# Mutating a minibinder against riboflavin kinase

The target was riboflavin kinase from Sulfolobales.

Target sequence: MIKLTDEGEKMLRECAESLVDLFAKNRIVKIKAKVTSGLGEGRIFVSLPYYMEAFNKFLGFQPYPGTLNAVIYDRISMENRLLLDLSRGILIPEHKEPNRVLGSVKAFPASINSVSPVAVVIPTRTTHPKSVVELLSPHKLREKLELEDGDEIEIEVYL

Starting binder: MKRFSAAEADEVLRDRARRLLVAELIFFESRGSSESTRERARRRFERYLRDAREIFQEVRKQGLVTDEQDRAFTEYLDQAGAALAR

Predicted complex (target, then binder):
Amino acid sequence: MIKLTDEGEKMLRECAESLVDLFAKNRIVKIKAKVTSGLGEGRIFVSLPYYMEAFNKFLGFQPYPGTLNAVIYDRISMENRLLLDLSRGILIPEHKEPNRVLGSVKAFPASINSVSPVAVVIPTRTTHPKSVVELLSPHKLREKLELEDGDEIEIEVYL
Amino acid sequence: MKRFSAAEADEVLRDRARRLLVAELIFFESRGSSESTRERARRRFERYLRDAREIFQEVRKQGLVTDEQDRAFTEYLDQAGAALAR
Repeated sequence: MIKLTDEGEKMLRECAESLVDLFAKNRIVKIKAKVTSGLGEGRIFVSLPYYMEAFNKFLGFQPYPGTLNAVIYDRISMENRLLLDLSRGILIPEHKEPNRVLGSVKAFPASINSVSPVAVVIPTRTTHPKSVVELLSPHKLREKLELEDGDEIEIEVYL
Repeated sequence: MKRFSAAEADEVLRDRARRLLVAELIFFESRGSSESTRERARRRFERYLRDAREIFQEVRKQGLVTDEQDRAFTEYLDQAGAALAR
């Protein structure tokens, strides 16, 4: 019988938040990744009116209507990406519409190759691998940073 | 027995907390994987837990842990032990 382990996991996650608050909050982590365009449309629909307004309200900028996507390729960066799952970040709440629910998004302020403002965005209902990072900015990041698929970027994420 | 400065104590506790939290997440996400994958993730989490507990106890003995850090770390370590016991 495994139900006691599930209760232990829930309690452990609650304790983990306290450790993150004490030991990781206000830290900058680095994530190295390679730019990609092959991820499809299964991600955040940035151009939806709710998200455009919410990102402006919670992140302080109106995003370019699209994300820059990149794939993590090294172990240390992957560990730092996993730390974002345990971190509070900035919660953009879910939004209920008559015909659908627009899911919540966890966001972290960031910079890419010293360009800001940027945010890492993690939809709570994502089906994509954790190695895939989605990045928002008021800049069209591909143009601003002269990026092509396969180019390496260094993302500094503020916890 | 290394004597820590306050800055060294903060840094080592922070490093161990980070490693332990990542190992926890990997372990619990492995529950949909093969038995060998789950067992490897479990053993890794157990190692990091032992290492973190050992260094935390040493730093605490030196008086370099705040009351809030003591409570948060102690609660986490106790709950992690319980979770691994099934």

All structures and binding effects here are computed predictions that experiments would still need to confirm.

## R18Q and Y76N

In the starting binder, Arg18 formed a salt bridge with target Glu79 and touched Leu83, while Tyr76 covered target Leu12, Cys15, Ala16 and Leu19. The design ranked worse and was dropped.

Gln18 met target Arg27 and Leu83 but lost the bridge, and Asn76 reached only Leu19. Replacing a broad ring with a small polar group probably left that hydrophobic patch poorly covered, though either mutation could have contributed.

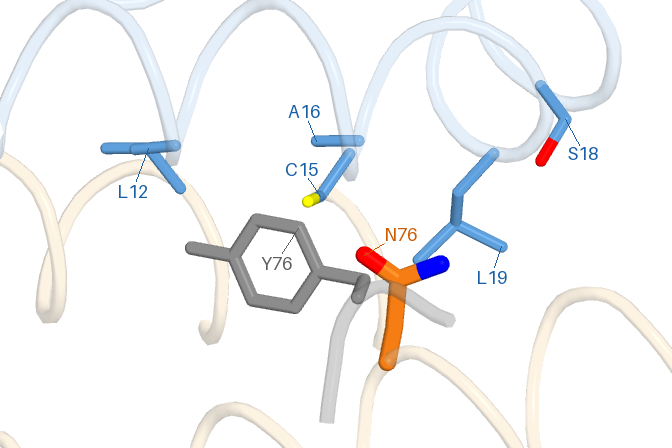
Y76N beside target Leu12, Cys15, Ala16, Ser18 and Leu19, with the old side chain gray, the new one orange and target residues blue. These views use one predicted model apiece and draw its polar contacts as dashes; the text follows the consensus of the predictions, so the two can differ.

## R18F and E29D

Binder Arg18 was changed along with Glu29, which paired with target Lys130 but lay near the negative Asp85. This combination was predicted to bind better and became the parent.

Phe18 rested against target Phe23, Ala24 and Leu83, while Asp29 only grazed Lys130. Added hydrophobic contact or less repulsion from Asp85 may have offset the two lost salt bridges.

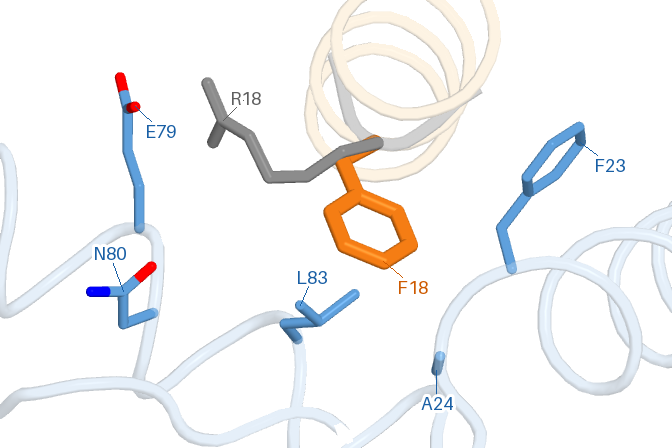
R18F with target Phe23, Ala24, Glu79, Asn80 and Leu83.

## L13R and Q69S

Binder Leu13, in helix 1, touched target Phe23, and Gln69, in helix 3, touched Leu22 and Phe23. The result ranked worse, so the parent stayed.

Arg13 and Ser69 barely reached those partners. Both mutations loosened the cover around Phe23, a plausible cause of the decline.

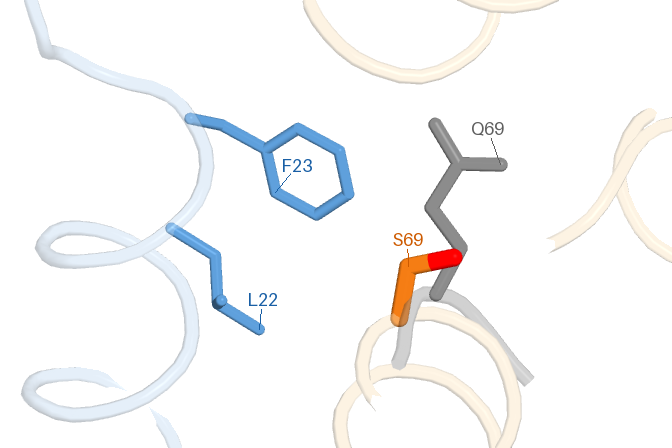
Q69S near target Leu22 and Phe23.

## E24H and F73Y

Binder Glu24 contacted target Leu12 and bridged to target Arg13, while Phe73 lay against Leu19 and Phe23. Predicted binding was better, and both mutations were carried forward.

His24 kept Leu12 without the bridge, and Tyr73 kept both partners. Binder Leu21 and Leu25 also gained contact with target Leu86, so closer hydrophobic packing may explain the improvement.

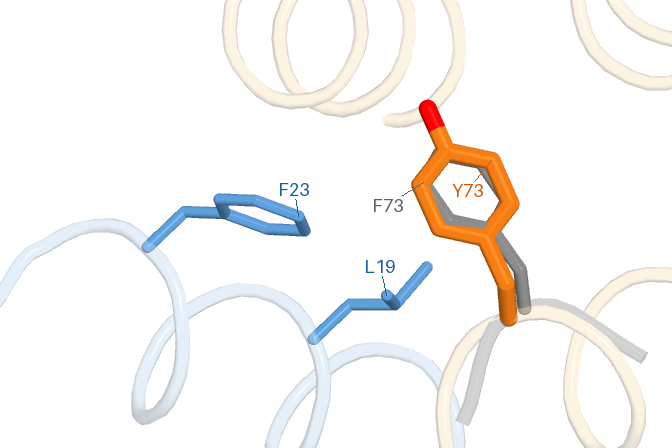
F73Y alongside target Leu19 and Phe23.

## A17G and F28E

Both positions were in the binder's first helix, where Ala17 touched target Phe23 and Phe28 leaned on Glu9 and Leu12. The design ranked far worse than the parent and was discarded.

Gly17 scarcely met Phe23, and Glu28 merely brushed target Leu4. Glycine removes a methyl group and tends to destabilize helices, while glutamate is a poor substitute for a ring between a leucine and another acid. Either change could have been costly.

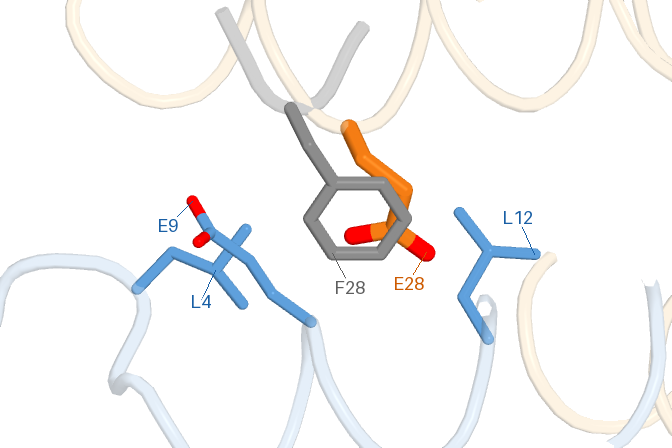
F28E with target Leu4, Glu9 and Leu12.

## R44K and Y76F

Arg44, in binder helix 2, bridged to target Glu79 near the positive Arg75. Binder Tyr76 still spanned target Leu12, Cys15, Ala16 and Leu19. The ranking was essentially unchanged, and the parent was retained.

Lys44 lost the bridge and remained near Arg75. Phe76 preserved all of tyrosine's partners, suggesting that the ring mattered more than the hydroxyl.

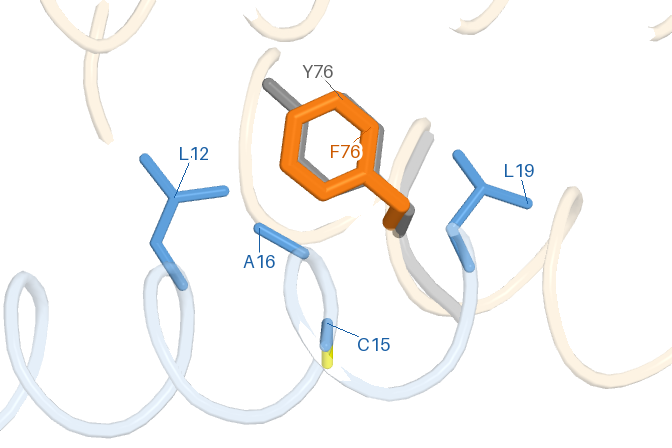
Y76F against target Leu12, Cys15, Ala16 and Leu19.

## R14E and L25V

Binder Arg14 touched target Phe23 and Arg27, placing like charges together, and Leu25 contacted target Leu82 and Leu86. This design was predicted to bind far better and replaced the parent.

Glu14 kept Phe23 and formed a salt bridge with Arg27. The smaller Val25 retained both leucines and added Asp85. Nearby, binder His24 reached target Leu86, and Asp29 bridged to Lys130, although close to Asp85. Turning repulsion into attraction is a likely reason for the gain, but valine may also have let the helix settle closer.

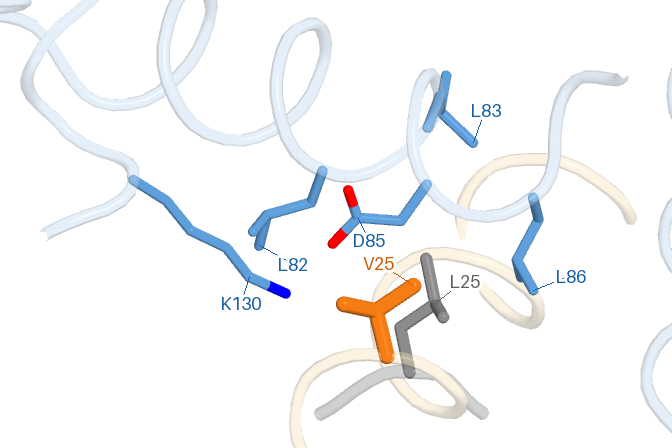
L25V among target Leu82, Leu83, Asp85, Leu86 and Lys130.

## E75D and R86M

Binder Glu75 only skimmed target Cys15, and the terminal Arg86 hardly touched Thr5. The design ranked level with the parent and was not kept.

Asp75 stayed marginal, while Met86 contacted target Ile2 and Leu4. Contacts made by a probably mobile chain end may be worth little.

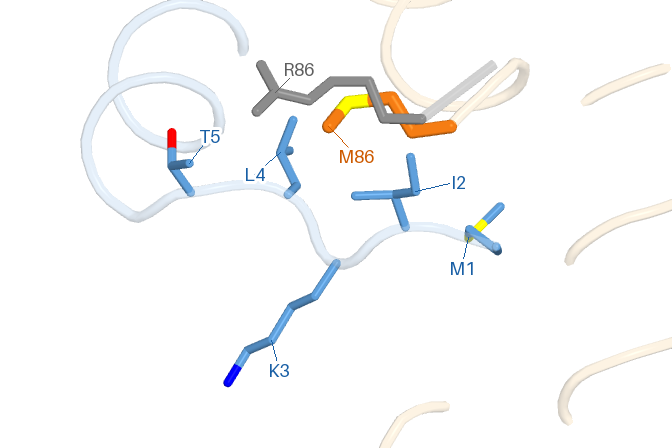
R86M beside target Met1, Ile2, Lys3, Leu4 and Thr5.

## E75R and R86Q

The same binder residues, lightly touching target Cys15 and Thr5, received different replacements. Predicted binding was again similar, leaving the parent in place.

Arg75 made fuller contact with Cys15, and Gln86 grazed Leu4 and Thr5. Position 75 apparently tolerated either charge.

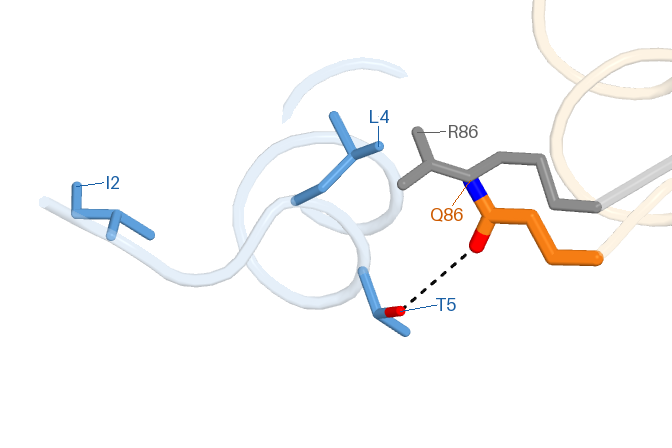
R86Q near target Ile2, Leu4 and Thr5.

## F18R and F27Y

Binder Phe18 lay against target Phe23 and Leu83, whereas Phe27 had no consistent partner. With little change in rank, neither mutation was adopted.

Arg18 touched only Leu83, Tyr27 still lacked a partner, and binder Tyr73 picked up target Leu22. The ring at 18 thus seemed dispensable here, a reason not to credit it alone for the earlier gain.

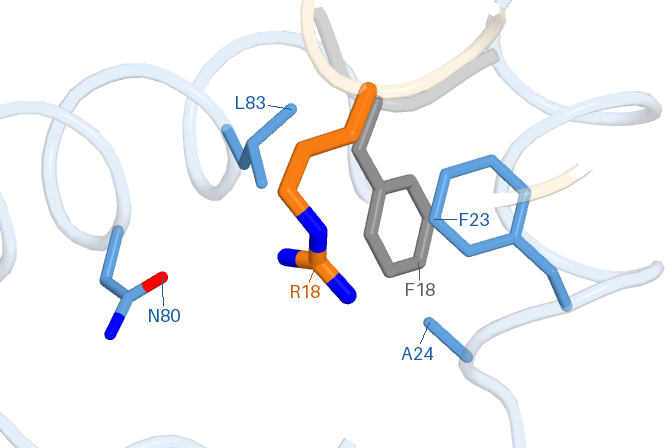
F18R with target Phe23, Ala24, Asn80 and Leu83.

## T74S and R86Q

Binder Thr74 made no lasting target contact, and Arg86 just reached Thr5. The design ranked much like the parent, which was kept.

Neither Ser74 nor Gln86 engaged the target steadily, consistent with both lying outside the core interface.

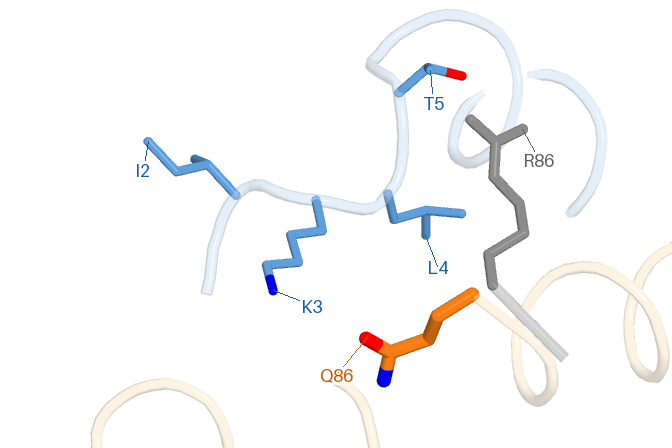
R86Q shown with target Ile2, Lys3, Leu4 and Thr5.

## Y73F and E75Q

Binder Tyr73 covered target Leu19 and Phe23, with Glu75 at the fringe of Cys15. Binding was predicted to be comparable, so the parent remained.

Phe73 held the same partners, and Gln75 stayed peripheral. The hydroxyl at 73 looked unnecessary, hinting that E24H had mattered more in that earlier pair.

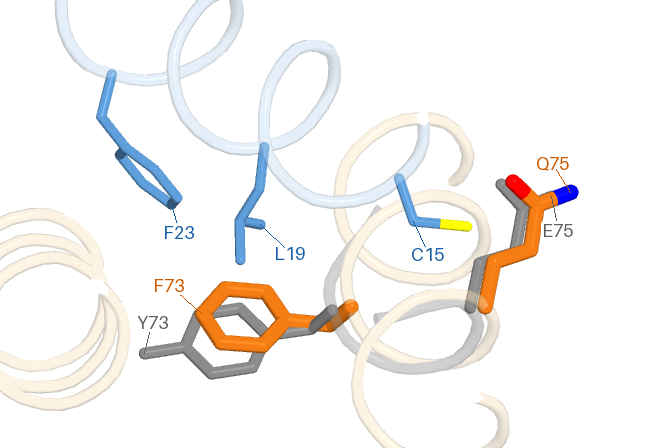
Y73F and E75Q with target Cys15, Leu19 and Phe23.

## L13F and E68D

Binder Leu13 sat against target Phe23, and Glu68 against Leu22. Together the mutations ranked worse and were set aside.

Phe13 still touched Phe23, but the shorter Asp68 nearly lost Leu22, and binder Ala72 lost Leu19. Helix 3 may have fitted less closely, although an awkward ring at 13 could not be excluded.

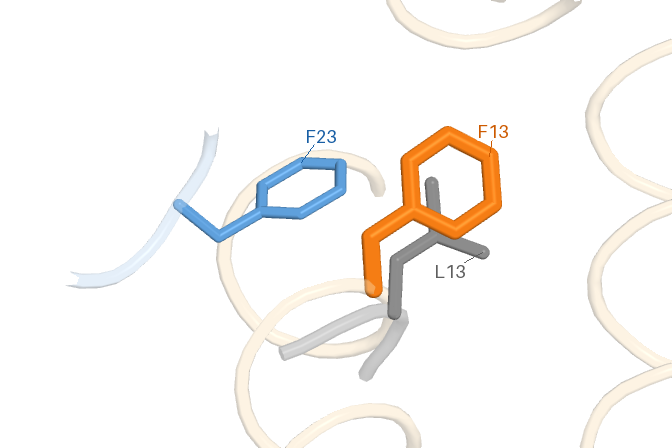
L13F next to target Phe23.

## R42M and Q79M

Binder Arg42 had no regular target partner, while Gln79 touched Leu12 and Cys15. The ranking hardly moved, and the parent stood.

Met42 also made no steady contact. Met79 kept Leu12 and exchanged Cys15 for target Met11, apparently an even trade.

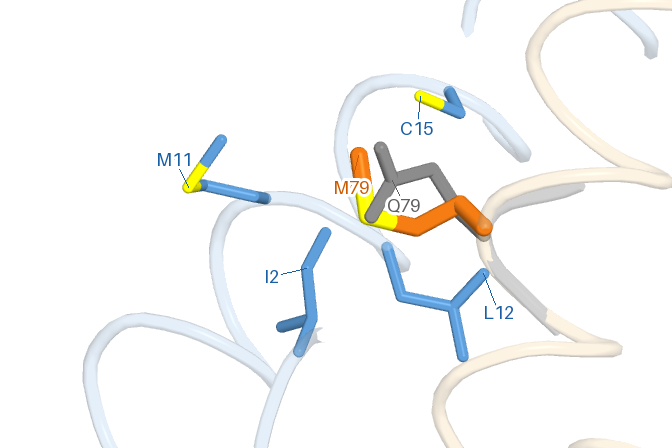
Q79M with target Ile2, Met11, Leu12 and Cys15.

## H24Q and A72V

Binder His24 contacted target Leu12 and Leu86, and Ala72 touched Leu19. Predicted binding was about equal to the parent's, and the pair was not retained.

Gln24 preserved both leucine contacts, suggesting that histidine itself was not required. Val72 added target Ser18 and Leu22 without evident benefit.

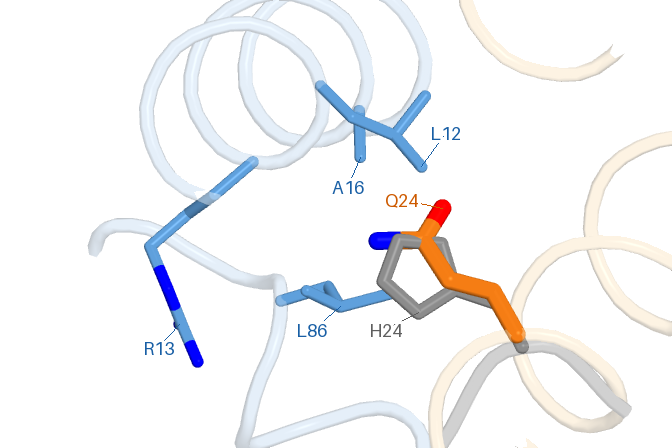
H24Q among target Leu12, Arg13, Ala16 and Leu86.

## The final design

The best design carried R14E, R18F, E24H, L25V, E29D and F73Y. It ranked far better than the start, with a confidently predicted interface.

Final binder: MKRFSAAEADEVLEDRAFRLLVAHVIFFDSRGSSESTRERARRRFERYLRDAREIFQEVRKQGLVTDEQDRAYTEYLDQAGAALAR

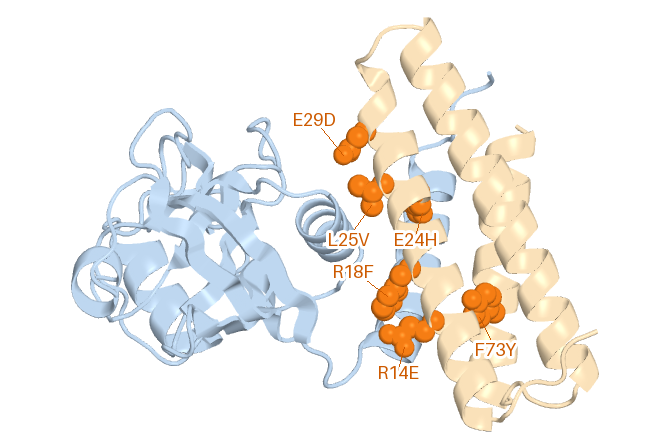
The final complex, with the target pale blue, the binder pale orange and side chains differing from the start as orange spheres.

## What the target wants

The predictions favor covering the target's hydrophobic helical surface with binder helices 1 and 3. Binder Leu13, Ala17 and an aromatic at 73 surround target Phe23. Phe28 and a ring at 76 cover Leu12, while binder Leu21, Val22, Val25 and Ile26 line the region around target Leu82, Leu83 and Leu86. Tyrosine and phenylalanine appear interchangeable at 73 and 76.

At the edges, the models favor an acid at binder 14 facing target Arg27, a neutral polar residue at 24, and enough length at 68 and 69 to reach target Leu22. Binder Asp29 and Arg31 pair with target Lys130 and Glu9. Binder positions 18, 74, 75, 79 and 86 tolerated some variation.

The predictions argue against a positive charge at 14, glycine at 17, small or charged replacements for the rings at 28 and 76, and arginine or phenylalanine at 13. Because mutations came in pairs, these individual preferences remain inferences.